# Reading an antibody interface with an SseB family protein

The target is an SseB family protein from Streptomyces: MPLADEVAAVHEGQPNPAALIGEFRRTSVLVPLVNDSLMSAELDGIRWIYAFTDEDALSRFAAARGSEPGTEWQYVTAAGARLLDVLIPAMDGPTGVALDAGSEQGAVFPPVAGIVPDSAAVDISNAPHGGNE

The starting antibody Fv, numbered sequentially along each chain, is: VH: QVQLVQSGAEVKKPGSSVKVSCKASGGTFLAYWTHWVRQAPGQGLEWIGRIDPADGGTNYNQKFKGRATITADKSTSTAYMELSSLRSEDTAVYYCARAPEFSGSFLLYWGQGTLVTVSS VL: QIQLTQSPSSLSASVGDRVTITCSASSSIYYLYWYQQKPGKAPKAWIYYARFLRSGVPSRFSGSGSGTDYTLTISSLQPEDFATYYCQQYSSGSGTFGGGTKVEIK

The two are predicted to dock like this:
């Protein structure tokens, strides 16, 4: 509920970034697995981990991708803070989170200062970003 | 590689309607909301509306509400924009653009544009 | 509906100059995007989430800002940077573009 209120505020033209980030950090979210890896997409060297507020949000996303009704999705559950502070710094390159992808009520948490630890932020000197190896 | 191919140029009379198509081909990995944007000659970009093809949900610029209708056919990966009651000031290039699923609003892929000319 | 005001509406600068384009929102926004358009061509996605460059965008481009005030900067203008640049946002189920900034090379 509180996370949803802050996301709605973004979409209503009244974003409160600190409250949005804080509510995300306190909220448990579902991260789908594909072949035992976290579901993600990559754009321009930045990886976006897909996270969902609940099973209904995941099911709507899955249906949009053509999944059959009743398909069982494997996922892990984690607090937003664990994604931002533990997972993302351990990733091989700049990584953000896409919450409730495919929904009007979604949000993104890019890998920048104030959202992820400085070591994982792309807008701080020596932060890992744009990494083609 | 995602490609957006739009239907050909149209010449229309005032009071008529036009329907422009936008077919996505190649990889469709991140392109699932379709937006429509127009540009009158010598003018800037103007957002018309968008559709979520998963549930058919639409939003329109209030300026076009009542005249614009955006639809999608996910079996053919094609979106459509119909503009009715055409006037000379509707002469513009009409673009489709697709936003990736993690954003919904960043217009990552653009069609080539469709010139619609409204003249007597 | 949030309005985006770009400044300047046009500018003329020499090769090698530092160029700054501003985009001001009528109220606070969270997601801002930039597009480049050359004459006779469709716009190209350029910068997303205020600061991330699309693949193929030269590193002389940068984006910054938050809240209501955003900038696109070209650190050393090149002849191929002649284009019109648009900012864009989407909120409250409605998208808006700035009026554009036309960059001309002297």
């Amino acid at each position: 509920m509180p996370l949803a209120d802050e996301v709605a505020a973004v979409h209503e033209g009244q974003p409160n970034p600190a409250a949005l980030i804080g509510e995300f950090r306190r909220t448990s979210v579902l991260v789908p697995l594909v072949n035992d890896s976290l579901m993600s997409a990559e754009l321009d060297g930045i990886r976006w981990i897909y996270a969902f507020t609940d099973e209904d949000a995941l099911s709507r996303f899955a249906a949009a991708r053509g999944s059959e009704p009743g398909t069982e999705w494997q996922y892990v559950t984690a607090a937003g803070a664990r994604l931002l502070d533990v997972l993302i710094p351990a990733m091989d390159g700049p990584t953000g989170v896409a919450l409730d992808a495919g929904s009007e009520q979604g949000a993104v948490f890019p890998p920048v200062a104030g959202i992820v630890p400085d070591s994982a932020a792309v807008d701080i000197s020596n932060a890992p970003h744009g990494g083609n190896e | 590689q995602v490609q957006l191919v739009q239907s050909g140029a149209e010449v229309k009379k005032p009071g008529s309607s036009v329907k422009v198509s936008c077919k996505a081909s190649g990889g469709t990995f991140l392109a699932y909301w379709t937006h429509w944007v127009r540009q009158a000659p010598g003018q800037g970009l103007e957002w018309i509306g968008r559709i979520d093809p998963a549930d058919g949900g639409t939003n329109y610029n209030q300026k076009f509400k009542g005249r614009a209708t955006i639809t999608a056919d996910k079996s053919t990966s094609t979106a459509y924009m119909e503009l009715s009651s055409l006037r000379s000031e509707d002469t513009a290039v009409y673009y489709c653009a697709r936003a990736p699923e993690f954003s919904g609003s960043f217009l990552l892929y653009w069609g080539q544009g469709t010139l619609v000319t409204v003249s007597s | 509906q949030i309005q985006l005001t770009q400044s300047p509406s046009s500018l003329s600068a020499s090769v090698g100059d530092r160029v700054t384009i501003t985009c001001s929102a009528s109220s606070s926004i969270y997601y801002l995007y930039w597009y480049q358009q050359k004459p006779g061509k469709a716009p190209k996605a350029w910068i997303y989430y205020a600061r991330f460059l699309r693949s193929g965008v030269p590193s002389r481009f940068s984006g910054s800002g938050s809240g209501t005030d955003y900038t696109l900067t070209i650190s050393s203008l090149q002849p191929e940077d002649f284009a019109t640049y648009y900012c864009q946002q989407y909120s409250s189920g409605s998208g808006t573009f700035g009026g554009g900034t036309k960059v001309e090379i002297k």

All structures and outcomes here are computed rather than measured, with each effect drawn from a comparison of predicted interfaces.

## CDR-L1 and the heavy-chain loops

What happens when light Y30F removes a hydroxyl group from CDR-L1? The replacement is predicted to strengthen binding, and this mutant becomes the incumbent, the design on which further changes are made. Light Tyr30 lies against a nonpolar patch formed by target Val10, Pro15, Pro17 and Leu20, and phenylalanine keeps all of these but Pro15. A plain aromatic ring suits such a surface, but no new contact explains the gain.

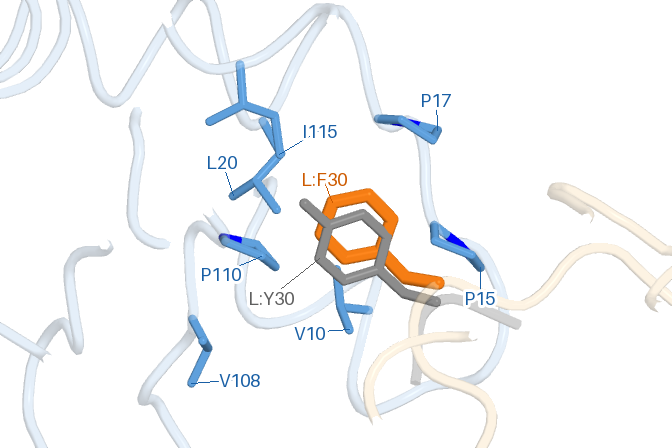
Light Y30F near target Val10, Pro15, Pro17 and Leu20, with the old side chain in gray, the new one in orange and target residues in blue. Here and below, any dashes link polar atoms that lie close in one sampled model; a bond that most other predictions lack is treated as absent in the text.

How does heavy D52N/S105T, a pair of conservative replacements, fare? This mutant is expected to be a stronger binder and takes over as the incumbent. In CDR-H2, Asp52 only grazes target Gly102, whereas Asn52 hydrogen-bonds to its backbone, perhaps because an amide can donate a hydrogen bond and a carboxylate cannot. Position 105 in CDR-H3 has no lasting contact either way, and heavy Arg50 loses its salt bridge to target Glu104. The new bond may help, but neither replacement can be credited alone.

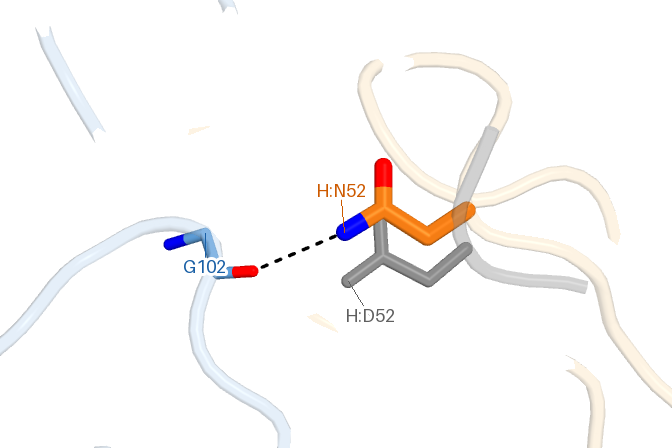
Heavy D52N beside target Gly102.

What if heavy E101D keeps the charge in CDR-H3 but shortens the side chain? Binding is predicted to weaken, so glutamate stays. Heavy Glu101 hydrogen-bonds to target Tyr50, rests against Phe61 and forms a salt bridge with Arg65. Aspartate keeps the bond to Tyr50 and makes a backbone hydrogen bond with target Gly102, but loses Phe61 and Arg65. It probably lacks the reach, and the return of the salt bridge between heavy Arg50 and target Glu104 does not compensate.

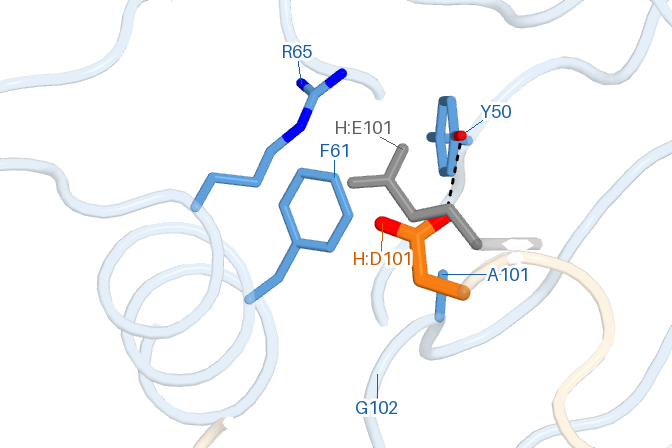
Heavy E101D with target Tyr50, Phe61, Arg65 and Gly102.

## CDR-L2, CDR-H3 and CDR-H1

Which way does light Y49W/R51M, in CDR-L2, move the prediction? It is expected to give a weaker binder and is set aside. Light Tyr49 touches target Trp48, Val108 and Pro110, and tryptophan gives up Pro110. Methionine lies against target Val112 and Asp123 as light Arg51 does, but without a charge it cannot keep the salt bridge to Asp123. Nearby, light Tyr48 loses its hydrogen bond to the backbone of target Leu43. Any of these losses could contribute.

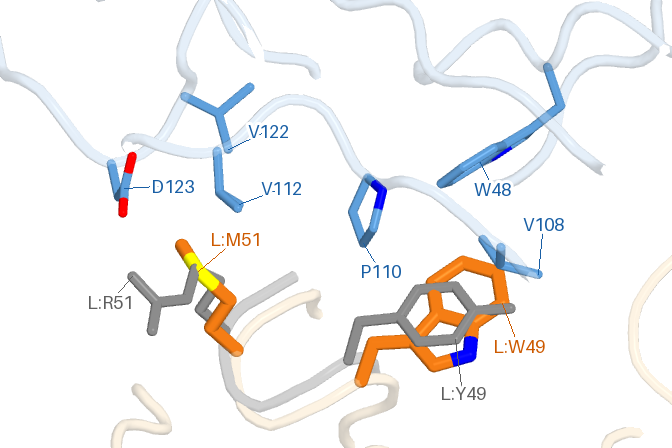
Light Y49W/R51M among target Trp48, Val108, Pro110, Val112 and Asp123.

And heavy F106I/L108G, which makes two CDR-H3 residues smaller? This pair is predicted to weaken binding greatly, and the incumbent stands. Heavy Leu108 sits against target Leu43 and heavy Phe106 brushes it, while neither new residue holds any steady contact. The light chain suffers too: its Tyr48 loses the hydrogen bond to target Leu43, and its Phe52 parts from target Pro110 and Pro111. Glycine may leave a cavity and loosen the loop, though its effect cannot be separated from that of isoleucine.

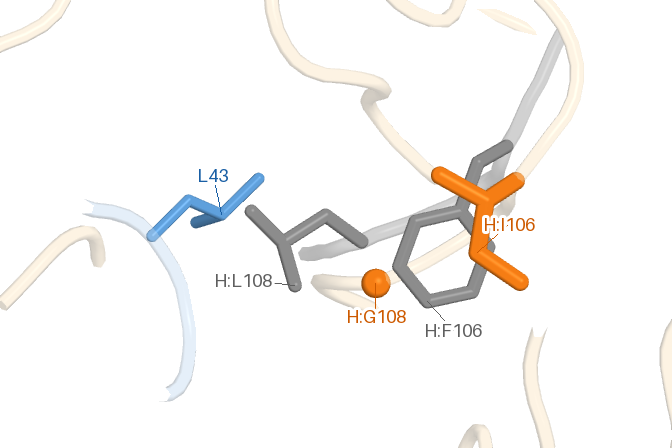
Heavy F106I/L108G with target Leu43.

What should we expect from heavy Y32R, which puts a positive charge in CDR-H1? It is predicted to strengthen binding and joins the incumbent. Yet neither tyrosine nor arginine makes sustained contact with the target, and the only change elsewhere is that heavy Ala54 separates from target Ala64. The contacts do not explain this result.

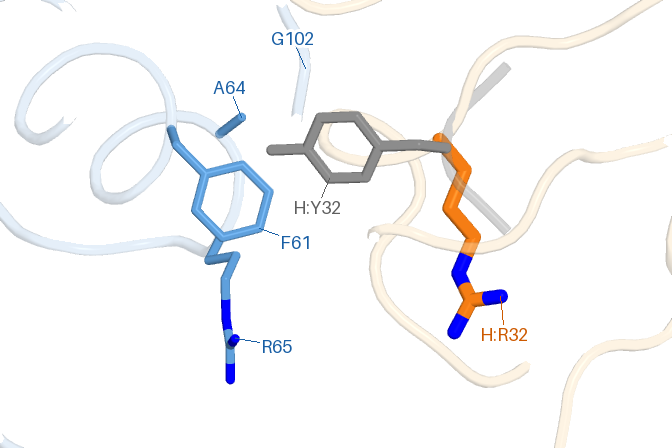
Heavy Y32R, shown with target Phe61, Ala64, Arg65 and Gly102.

## The light-chain aromatic rings

How does light Y49W behave on its own? The mutant is expected to be a weaker binder, so tyrosine remains. This time both rings touch target Trp48, Val108 and Pro110, and light Ser92 even gains a contact with target Glu12. No lost contact accounts for the decline. The larger indole may simply fit less comfortably against the same neighbours.

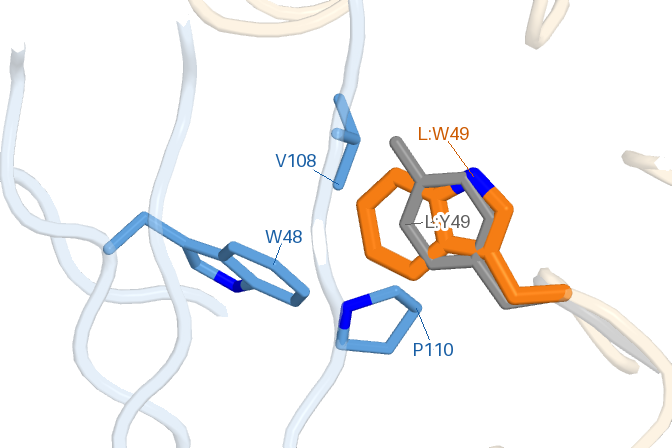
Light Y49W beside target Trp48, Val108 and Pro110.

Suppose light F30Y now puts the original hydroxyl back: what follows? Predicted binding is about the same, and the incumbent keeps phenylalanine. Either ring covers target Val10, Pro15, Pro17 and Leu20. The earlier advantage of phenylalanine does not reappear in this background, so it would be a mistake to conclude that the patch rejects a hydroxyl.

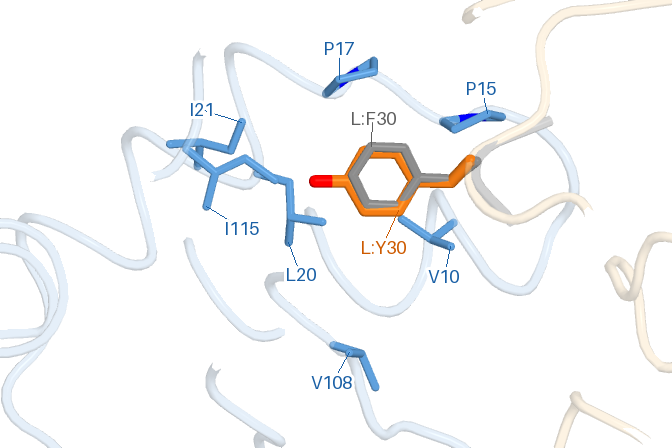
Light F30Y with target Val10, Pro15, Pro17 and Leu20.

## CDR-H1 and CDR-H3

What comes of heavy L30E/F102N, which trades two nonpolar side chains for polar ones? The pair is predicted to weaken binding and is not kept. In CDR-H1, glutamate touches target Ala64 just as leucine does. In CDR-H3, Phe102 nestles against target Leu43, Trp48 and Tyr50, whereas asparagine only skims that pocket. Losing this hydrophobic fit seems the likelier cause, although the two replacements are not examined separately.

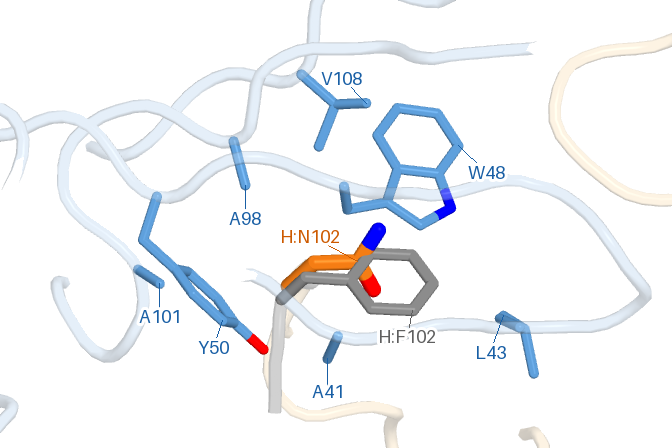
Heavy F102N among target Leu43, Trp48, Tyr50 and Ala98.

Does heavy T28F, a new ring in CDR-H1, make a difference? It is expected to leave binding essentially unchanged, and threonine stays. Both side chains lie against target Arg65, while in the mutant heavy Glu101 loses its close packing with that arginine. The extra bulk finds no new partner.

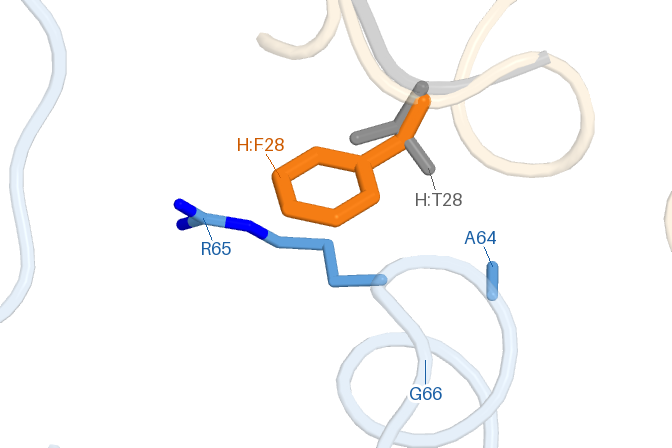
Heavy T28F near target Ala64, Arg65 and Gly66.

## CDR-L2 and its neighbouring loops

What about light R51K, one positive side chain for another? The mutant is predicted to bind about as well as the incumbent, which keeps arginine. Lysine preserves the salt bridge with target Asp123 but no longer touches Val112. That contact appears dispensable, at least while the charge pair survives.

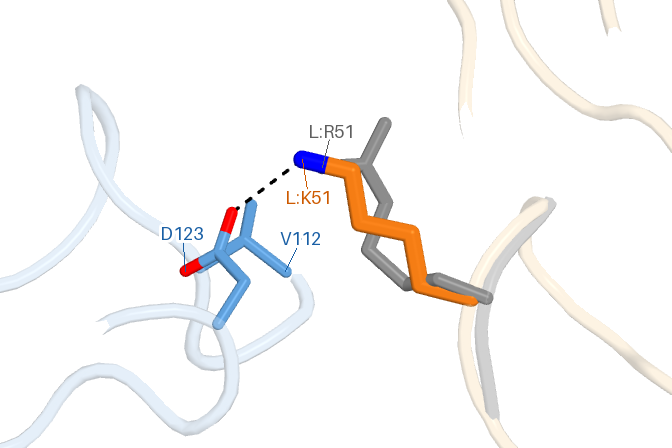
Light R51K beside target Val112 and Asp123.

Where does heavy L108R combined with light F52A leave us? The result is expected to be a weaker binder, and neither replacement is carried forward. Heavy Arg108 keeps leucine's contact with target Leu43 and adds a salt bridge to target Asp44. However, light Arg54 loses its own salt bridge to Asp44, and light Tyr48 its hydrogen bond, so the acid has in effect changed partners. Meanwhile, light Phe52 spans target Ile46, Pro110, Pro111, Val112 and Val122, a nonpolar surface that alanine scarcely reaches. Either disturbance could lie behind the decline.

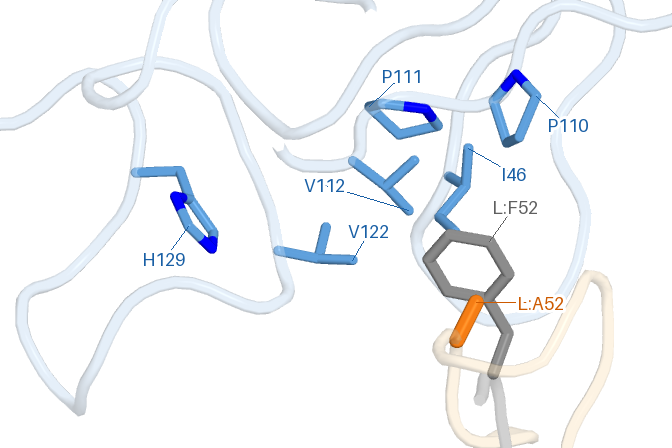
Light F52A with target Ile46, Pro110, Pro111, Val112 and Val122.

How does CDR-L1 respond when light F30I exchanges its ring for a branched side chain? Predicted binding hardly moves, and phenylalanine is retained. Isoleucine still meets target Val10, Pro15 and Pro17, though it falls short of Leu20. With tyrosine, phenylalanine and isoleucine performing alike in this background, the patch seems to ask for nonpolar bulk without requiring a ring.

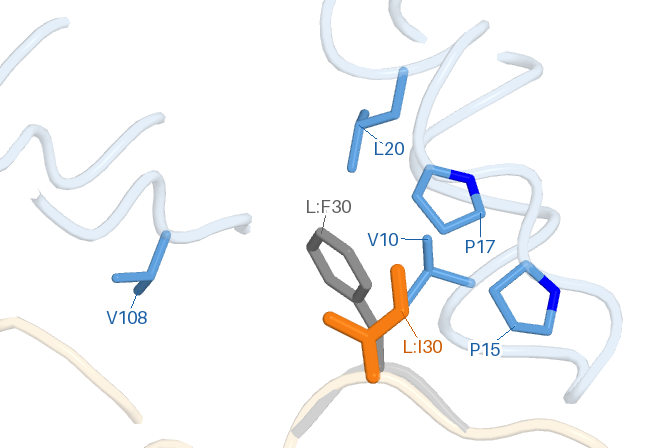
Light F30I near target Val10, Pro15, Pro17 and Leu20.

## CDR-H3 and CDR-H2

What happens when heavy E101Y puts an aromatic ring in place of the acid? The replacement is predicted to weaken binding sharply, so the incumbent holds. Glutamate's hydrogen bond to target Tyr50 and salt bridge to target Arg65 both vanish, and tyrosine makes only glancing contacts there. Next door, heavy Phe102 also loses touch with target Tyr50. Taken with the aspartate mutant, this suggests that the position needs both negative charge and sufficient reach.

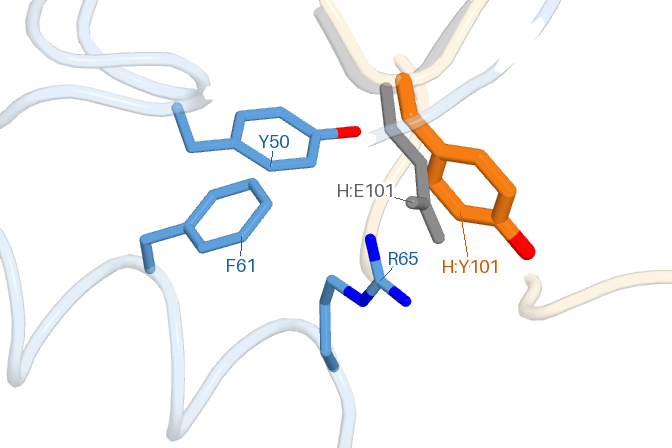
Heavy E101Y with target Tyr50, Phe61 and Arg65.

And if heavy N59R/F102W enlarges a side chain in each of these loops? The mutant is expected to be neither a stronger nor a weaker binder, and it is not adopted. At heavy position 59, a hydrogen bond to target Glu104 becomes a salt bridge, and heavy Arg50 pairs with the same acid. Heavy Trp102 keeps phenylalanine's contacts with target Leu43, Trp48 and Tyr50 and adds Ala41 and Ala98. These additions bring no net benefit, perhaps because burying charges and accommodating a larger ring carry costs of their own.

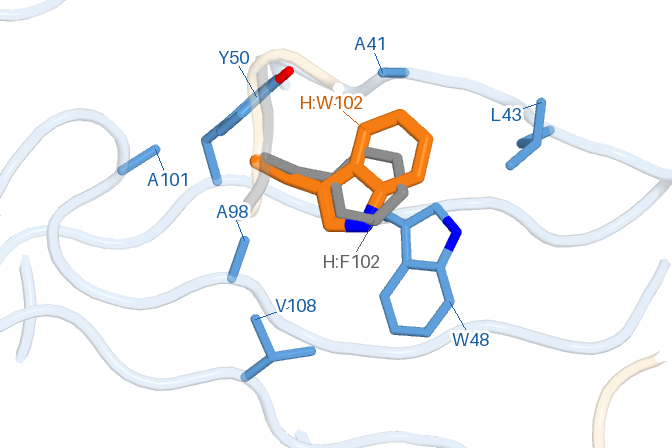
Heavy F102W among target Ala41, Leu43, Trp48, Tyr50 and Ala98.

What does heavy R50G/S103Y do, removing a side chain from CDR-H2 while adding a ring to CDR-H3? It is expected to give a much weaker binder and is discarded. Heavy Ser103 only just reaches target Val108, whereas tyrosine settles against His11, Ala107 and Val108. Glycine gives up the faint contact between heavy Arg50 and target Glu104, and the light chain loses some packing against target Asp44 and Asp123. These changes hardly explain so large a drop. Arg50 might support the neighbouring loops, or Tyr103 might push them out of place.

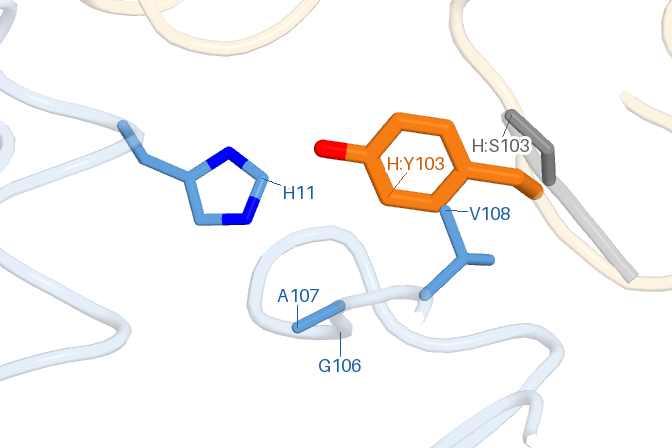
Heavy S103Y beside target His11, Ala107 and Val108.

## The whole interface

The best design overall carries light Y30F and heavy Y32R/D52N/S105T, and it is expected to be a far stronger binder than the starting antibody.

Its sequence is: VH: QVQLVQSGAEVKKPGSSVKVSCKASGGTFLARWTHWVRQAPGQGLEWIGRINPADGGTNYNQKFKGRATITADKSTSTAYMELSSLRSEDTAVYYCARAPEFSGTFLLYWGQGTLVTVSS VL: QIQLTQSPSSLSASVGDRVTITCSASSSIFYLYWYQQKPGKAPKAWIYYARFLRSGVPSRFSGSGSGTDYTLTISSLQPEDFATYYCQQYSSGSGTFGGGTKVEIK

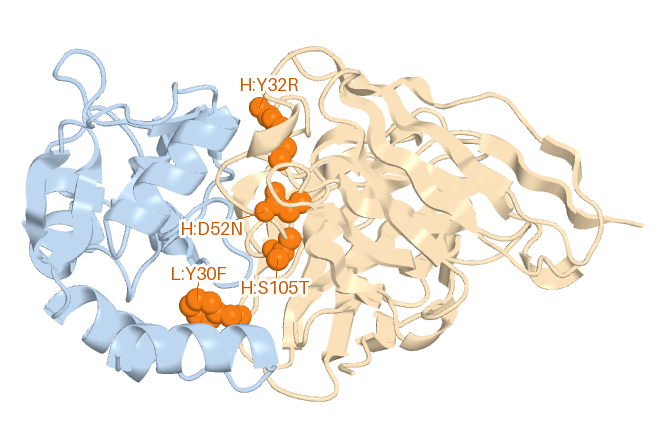
The final complex, with the target in pale blue, the binder in pale orange and the side chains that differ from the start as orange spheres.

So what does this target want from a binder? The predictions most clearly favor glutamate at heavy 101, reaching target Tyr50 and Arg65. Beside it they favor a large aromatic residue at heavy 102, against target Leu43, Trp48 and Tyr50, and the retention of heavy Phe106 and Leu108 near Leu43, although this evidence comes from paired replacements. They also favor heavy Asn52, bonded to the backbone of target Gly102, in combination with heavy Thr105, and they prefer arginine at heavy 32 for reasons the contacts do not reveal.

On the light chain, the favored design places Tyr49 against target Trp48 and Val108, and Phe52 across the nonpolar surface around target Pro110 and Pro111. Light Tyr48 and Arg54 supply polar partners for target Asp44. There is more freedom at light 51, where arginine or lysine can pair with target Asp123, and at light 30, where phenylalanine, tyrosine or isoleucine can cover the patch around target Val10.

The predictions argue against aspartate or tyrosine at heavy 101 and tryptophan at light 49. They also disfavor the pairs that strip away large hydrophobic side chains, and the loss of heavy Arg50 together with a tyrosine at heavy 103. Extra contacts alone are a poor guide here, since several mutants gain them without any predicted gain in binding.